The glutaredoxin domain-containing protein targeted here, from an unclassified member of the Candidatus Methanoperedenaceae, offers a binder a mixed surface. Greasy side chains (leucine, methionine, phenylalanine) lie among threonines, an aspartate, a lysine and exposed loop backbone. A binder has to cover the nonpolar patches snugly without burying the polar groups unpaired. Everything below, structures and binding outcomes alike, was computed; nothing was measured at the bench.

Target sequence: MKVQVYTTDLCPNCKRLKKALESQKKAYKEVKMATSEALTELNMNGVFTMAAPVLQVEDTFYTYEKLFKDDDLDLELLKRILKDVEEDVEEDVEEDVEEDVEEAEEIGEVSA

Starting binder sequence: NKKLSSSSLSKKTLKKGLKIIIEKIKRIIEKRKKKKGKSSYEKEEIHFLENLIDVAKEAINSDDEEDLKRIFKILARYLEKIQ

The two are predicted to dock like this:
């Protein structure tokens, strides 16, 4: 499921939203809002704002005004928005570092 | 006038309009930078406006009529919001 967060550089509320998404284990892509591609996508979806963040879930966009009340993130709303978004299964760290089959004897191919 | 390629004339007009938008945004930025005691939100908006200027310059350099139309429309709406 597509989850994107549109951010700006000096954005405390962007950090709050990103932390809330990570706390709920939801994968997302961060996109700089003031870029040609981001503005085009936002405009195509009727979103015209200078206030970050903007949350996109599939084809639905949620502006700062919908997500926050006086800089307080509405966590209940966020839970409802993300209800159908699959959790990010990221903690499966490097558990198999032993490539048993493929130790092709690379003889000194040095990447400088 | 009307003998000019409609595409070529449209791009020239759109680039001129974007340059006007850039100058108006620059004036707004300068005015906001002079204000003392700016909140972090106000500083964020200044940075956003500076990035909009870069977006306009990129569209001008693209010389692509569809990019110019799209970006001009978007930036004109932002300018209306901040005037």

The 83-residue binder meets the target with its second and third helices. In the starting model, helix 2 set F48 against the target's M33, A34 and M50, and L52 and V55 against its L39. Helix 3 laid Y78 over the target's L39, F48, T49 and M50. Both chains have an F48, so the owner is always given. Each mutant was compared with the template, the best design so far.

## Mutant 1: N51E and K81M

What was modeled first was N51E with K81M, and the pair appeared to enhance binding to the target. It became the template. On helix 2, N51 had rested against the target's A34; E51 kept that contact and added a salt bridge to K32, though it also sat near the like-charged D9. On helix 3, K81 gave up a hydrogen bond to the backbone of the target's F48, while M81 still covered that ring. A nonpolar side chain probably suits the ring, but the two effects cannot be separated.

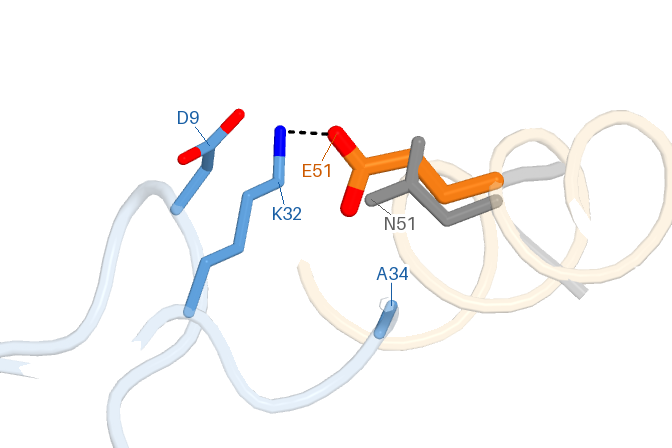
Close-up of N51E, with the old side chain in gray, the new one in orange and the target's D9, K32 and A34 in blue. Here and below, any dashes link polar atoms that lie close in one sampled model; the description keeps to bonds found in a majority of the models.

## Mutant 2: E51K and I71S

Swapped into the template, E51K plus I71S was predicted to impair binding, so the template stood. K51 exchanged the salt bridge with the target's K32 for one with D9. On helix 3, I71 had sat against the target's S36, which S71 only grazed. Serine is smaller and more polar than isoleucine, so lost nonpolar contact may have contributed, but the pair does not show which mutation did the harm.

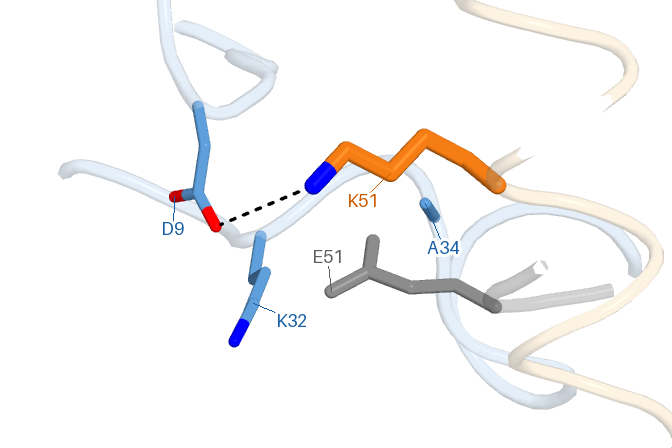
Close-up of E51K beside the target's D9, K32 and A34.

## Mutant 3: H47V

When H47V was introduced into the template, predicted binding to the target improved, and V47 was carried forward. This helix 2 residue had rested against the target's L10; the smaller valine touched T8, D9 and L10 only lightly. Y78 also lost its contacts with T49, including a backbone hydrogen bond. The gain therefore did not come from more contact at this position. Perhaps a nonpolar side chain is simply easier to place beside L10 than a polar imidazole.

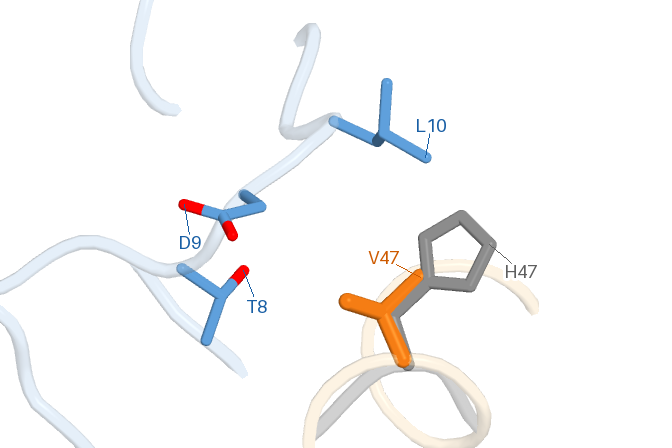
Close-up of H47V near the target's T8, D9 and L10, with the old binder laid onto the new pose.

## Mutant 4: F48Y

The mutation modeled here was F48Y in the binder, and it appeared to impair binding to the target. The template was kept. The binder's F48, in the middle of helix 2, had touched the target's T8, M33, A34, L39 and M50. Y48 held on to T8, M33 and M50 and met A51, but lost A34 and L39. The likely reason is the added hydroxyl, a polar group placed in a largely nonpolar pocket.

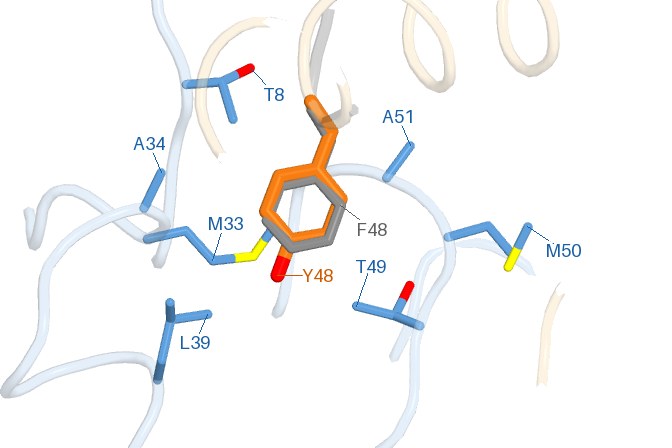
Close-up of the binder's F48Y among the target's T8, M33, A34, L39, T49, M50 and A51.

## Mutant 5: I71M

Swapped into the template, I71M was predicted to impair binding to the target, and I71 stayed. M71 still sat against the target's S36, as isoleucine had. Elsewhere, Y78 regained its hydrogen bond to the backbone of T49, while E44 lost C11 and the binder's F48 lost T8. Methionine is longer and more flexible than isoleucine, which may make it a poorer fit on this spot.

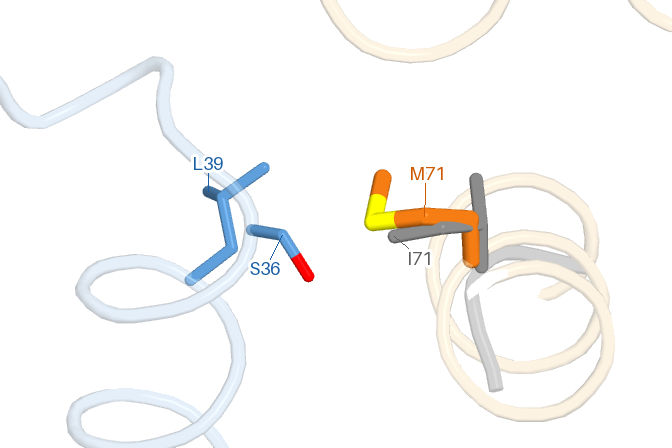
Close-up of I71M beside the target's S36 and L39.

## Mutant 6: L52Y and M81F

When L52Y and M81F were introduced together, predicted binding was weakened severely, and the template was unchanged. L52 had rested against the target's L39, and M81 against its F48 and M50. The mutant's pose was too uncertain for its new contacts to be read. Two bulkier aromatic rings may have been hard to fit, but neither can be blamed alone.

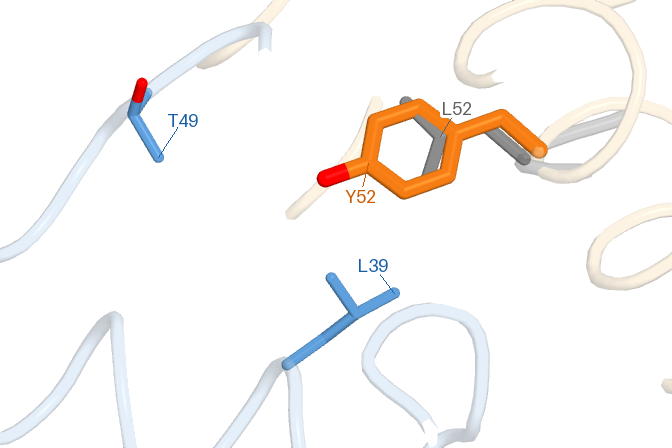
Close-up of L52Y near the target's L39 and T49.

## Mutant 7: E51Y and L52W

E51Y and L52W were modeled next as a pair, and they appeared to impair binding to the target drastically. The template stood. E51 had touched the target's T8 and A34 and hydrogen-bonded to the backbone of D9, while L52 covered L39. Again the model did not settle on a trustworthy pose. Size is a plausible culprit, since both replacements are large aromatics, but their separate effects are unknown.

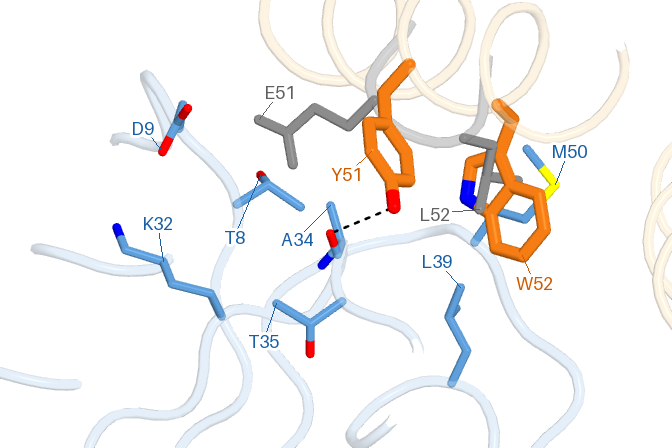
Close-up of E51Y and L52W with the target's T8, D9, K32, A34, T35, L39 and M50.

## Mutant 8: Y41V and Y78V

Swapped into the template, Y41V with Y78V was predicted to impair binding by a wide margin, and both tyrosines stayed. On helix 2, Y41 had rested against the target's A51 and Y64; V41 only brushed Y64. On helix 3, Y78 had spanned the target's L39, F48 and M50, and V78 reached M50 alone. Valine is too small to cover what tyrosine covered, which probably explains part of the loss, though not which position mattered more.

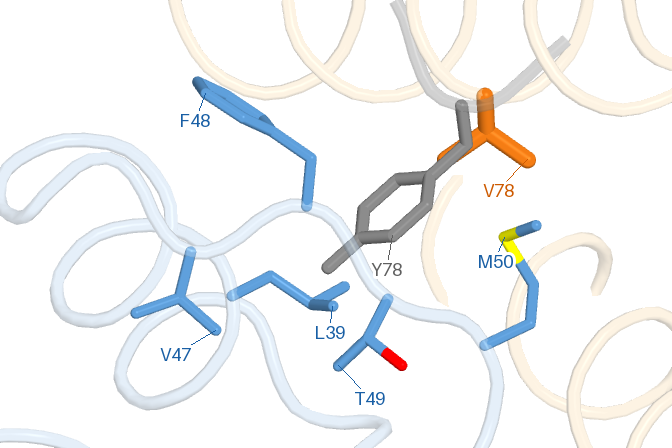
Close-up of Y78V near the target's L39, V47, F48, T49 and M50.

## Mutant 9: R27I and E44H

When R27I and E44H were introduced into the template, predicted binding was greatly weakened, so neither was kept. R27, on helix 1, had no steady target contact before or after. E44, on helix 2, had rested against the target's C11 and hydrogen-bonded to the backbone of N13; H44 made only loose contact with T8, D9, L10, M50 and A52. Loss of the glutamate's hydrogen bond is the more visible change, but R27I cannot be excluded.

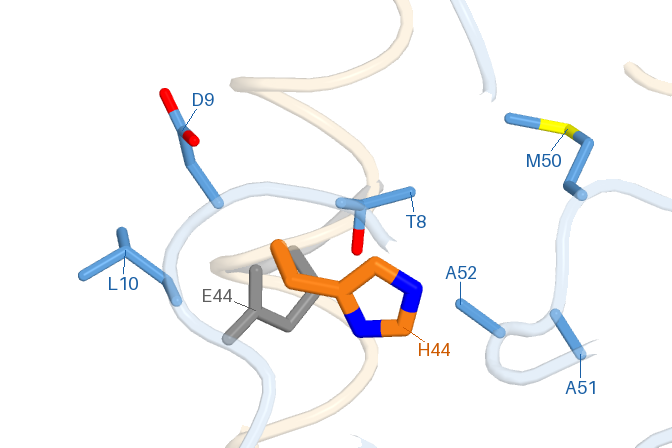
Close-up of E44H near the target's T8, D9, L10, M50, A51 and A52, with the old binder laid onto the new pose.

## Mutant 10: S40G

This mutant carried S40G alone, and it appeared to enhance binding to the target. G40 joined the template. S40, on helix 2, had hydrogen-bonded to the target's N13 and D71, and glycine made no steady contact. Meanwhile E44 and V47 settled against L10, and E51 against D9, while Y41 lost A51 and Y64. The contacts do not clearly explain the gain; a small shift of the helix may have outweighed the lost hydrogen bonds.

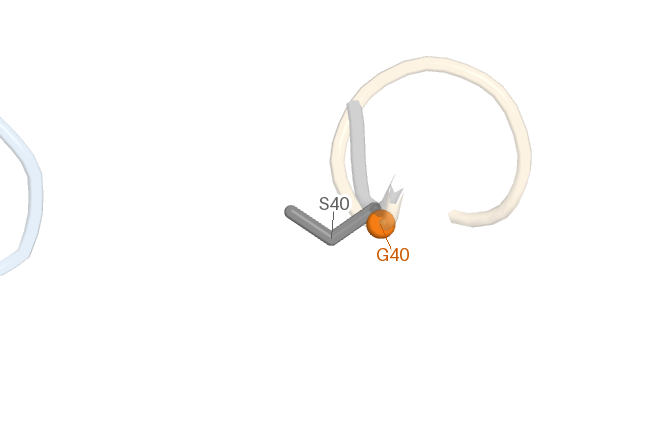
Close-up of S40G, with the old binder laid onto the new pose and no target residue near enough to be drawn.

## Mutant 11: I71M

Swapped into the new template, I71M was again predicted to impair binding to the target, and I71 was retained. As before, M71 kept its place against the target's S36. The losses lay elsewhere: E44 with P12, the binder's F48 with T8, and E51's hydrogen bond to the backbone of D9. The same result in two backgrounds strengthens the case that isoleucine's compact shape fits better.

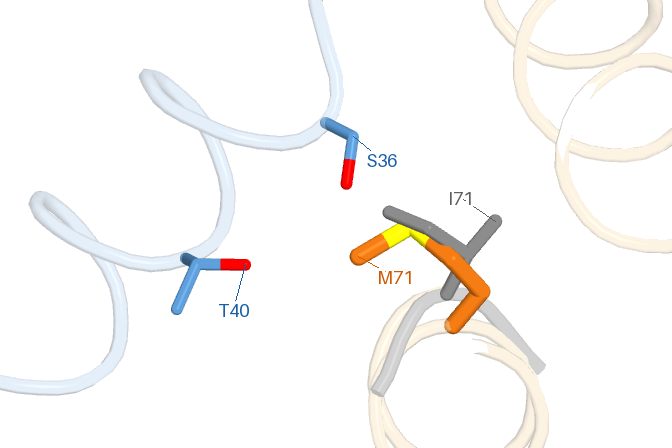
Close-up of I71M beside the target's S36 and T40.

## Mutant 12: V47H and Y78H

When V47H and Y78H were introduced together, predicted binding to the target was much weaker, and the template stayed as it was. H47 still met the target's L10 and gained a hydrogen bond to its backbone. H78 touched L39 and M50 but gave up F48, T49 and the hydrogen bond to T49's backbone. Histidine is smaller and more polar than tyrosine, a likely handicap on this surface, although V47H may share the blame.

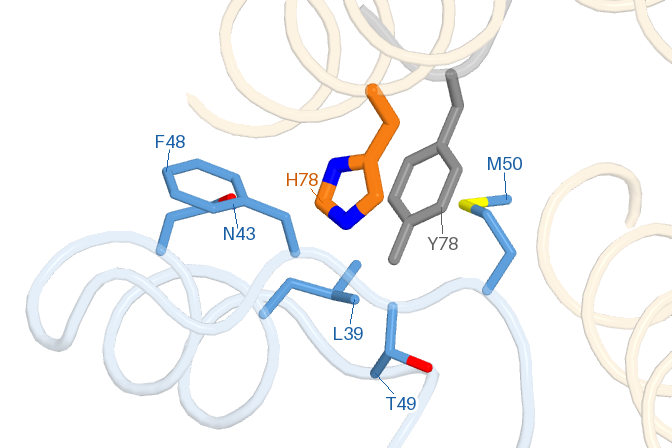
Close-up of Y78H near the target's L39, N43, F48, T49 and M50.

## Mutant 13: R77H

The mutation modeled here was R77H, and it appeared to impair binding to the target. R77 was kept. This helix 3 residue rested against the target's F48 both as arginine and as histidine. E44 lost P12 and M81 lost M50, while L52 gained L39. Arginine's longer, positively charged side chain may simply suit the edge of this site better.

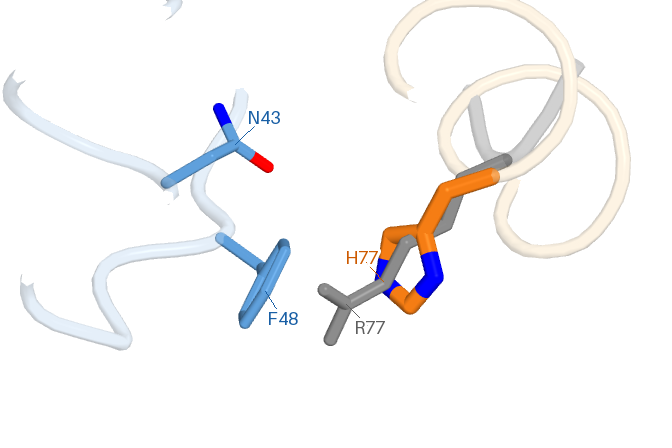
Close-up of R77H near the target's N43 and F48.

## Mutant 14: E45Q

Swapped into the template, E45Q was predicted to impair binding to the target, so E45 remained. On helix 2, both side chains sat against the target's M50, and Y78 even gained L39. The contacts do not account for the loss. Glutamine is nearly the same size as glutamate, so the missing negative charge is the obvious suspect, though no charged partner was seen.

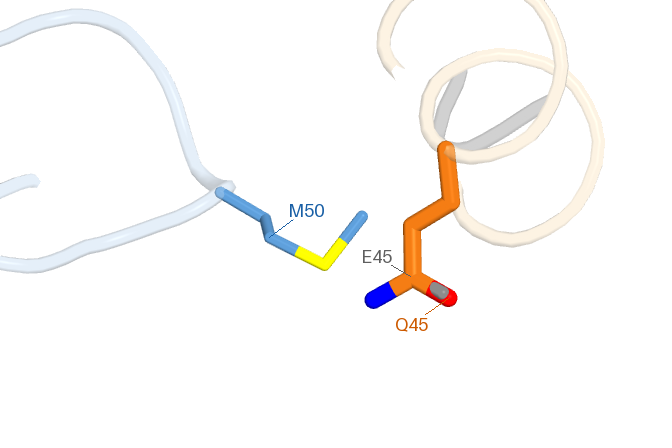
Close-up of E45Q beside the target's M50.

## Mutant 15: R77I and Y78F

When R77I and Y78F were introduced into the template, predicted binding was weakened badly, and neither was adopted. I77 still rested against the target's F48. F78 still covered F48, T49 and M50 but, lacking the hydroxyl, lost the hydrogen bond to T49's backbone. That loss may matter, as may arginine's missing charge; the pair leaves their shares open.

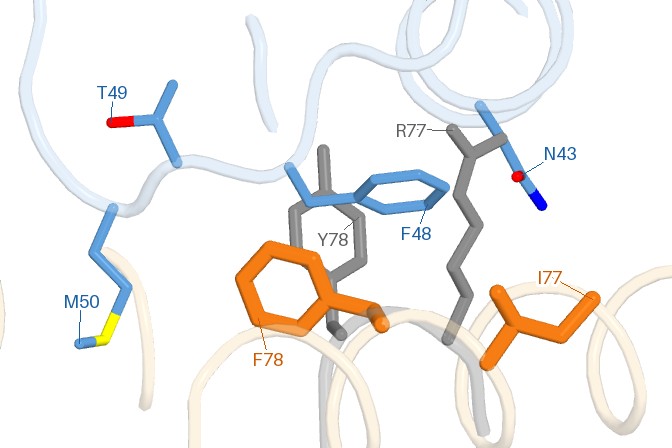
Close-up of Y78F and R77I near the target's N43, F48, T49 and M50, with the old binder laid onto the new pose.

## Mutant 16: A59V and D67L

A59V and D67L were modeled together, and they appeared to enhance binding to the target. Both entered the template. A59, on helix 2, had made no steady contact, while D67, on helix 3, had hydrogen-bonded to the target's S36. V59 and L67 each touched S36 lightly, L52 gained L39 and V55 gained S36. Added nonpolar contact may have outweighed the lost hydrogen bond, but neither mutation was tested alone.

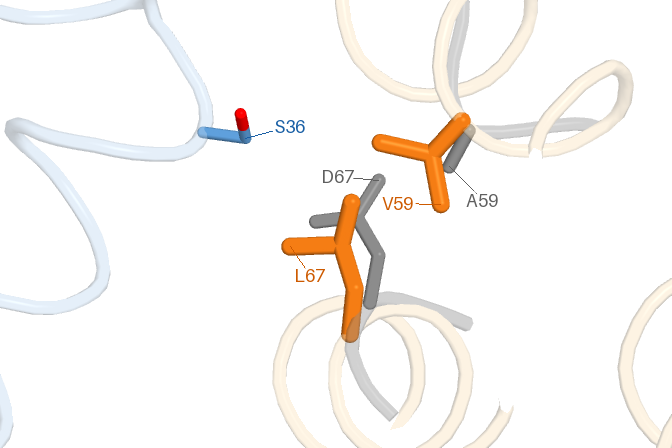
Close-up of D67L and A59V beside the target's S36.

## Mutant 17: K31E

Swapped into the template, K31E was predicted to leave binding to the target essentially unaltered, so the template was not replaced. Residue 31, on helix 1, had no steady target contact as lysine or glutamate. With the side chain away from the interface, even a reversed charge would be expected to matter little.

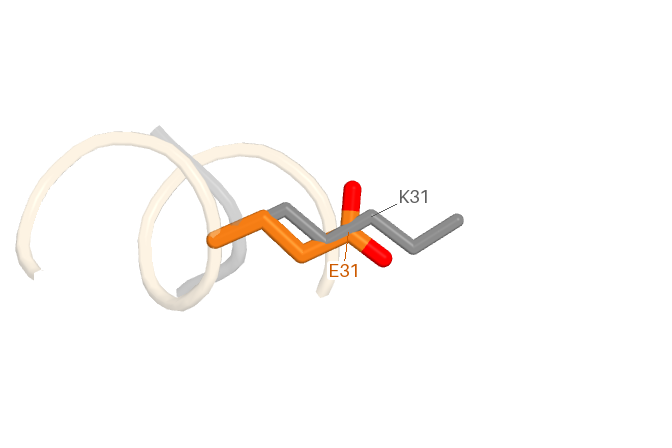
Close-up of K31E, with no target residue near enough to be drawn.

## What this target wants from a binder

The best design was the template left by A59V and D67L, predicted to bind far better than the starting binder.

Final binder sequence: NKKLSSSSLSKKTLKKGLKIIIEKIKRIIEKRKKKKGKSGYEKEEIVFLEELIDVAKEVINSDDEELLKRIFKILARYLEMIQ

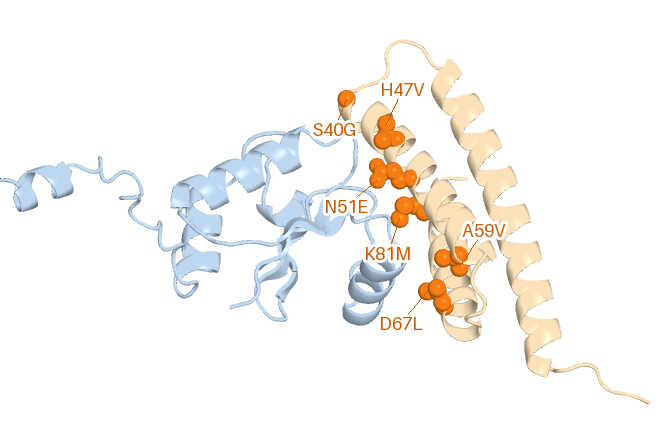
The whole final complex, with the target in pale blue, the binder in pale orange and the side chains that differ from the start as orange spheres.

The predictions favor a nonpolar core on helix 2. Phenylalanine at 48 should stay free of a hydroxyl, and valine at 47 did better than histidine beside the target's L10. L52 covers the target's L39, and large aromatics there came only in failed pairs, so they are a risk rather than a proven fault.

On helix 3, the predictions favor isoleucine at 71, against the target's S36; methionine lost out twice. Tyrosine at 78 combines a broad ring with a hydrogen bond to T49's backbone. Valine, histidine and phenylalanine all accompanied large losses there, though always with a second mutation. Arginine at 77 is preferred over histidine, and methionine at 81 is a reasonable, if unisolated, partner for the target's F48 and M50.

Polar residues still have a place around the core. Glutamate at 45 is favored over glutamine, and glutamates at 44 and 51 look worth keeping, with less certainty. Glycine at 40 helped for reasons the contacts leave unclear, and the nonpolar pair at 59 and 67 helped as a unit. Above all, the predictions advise against adding polarity to the greasy center, shrinking Y78, or expecting one new hydrogen bond to make up for a poorer fit.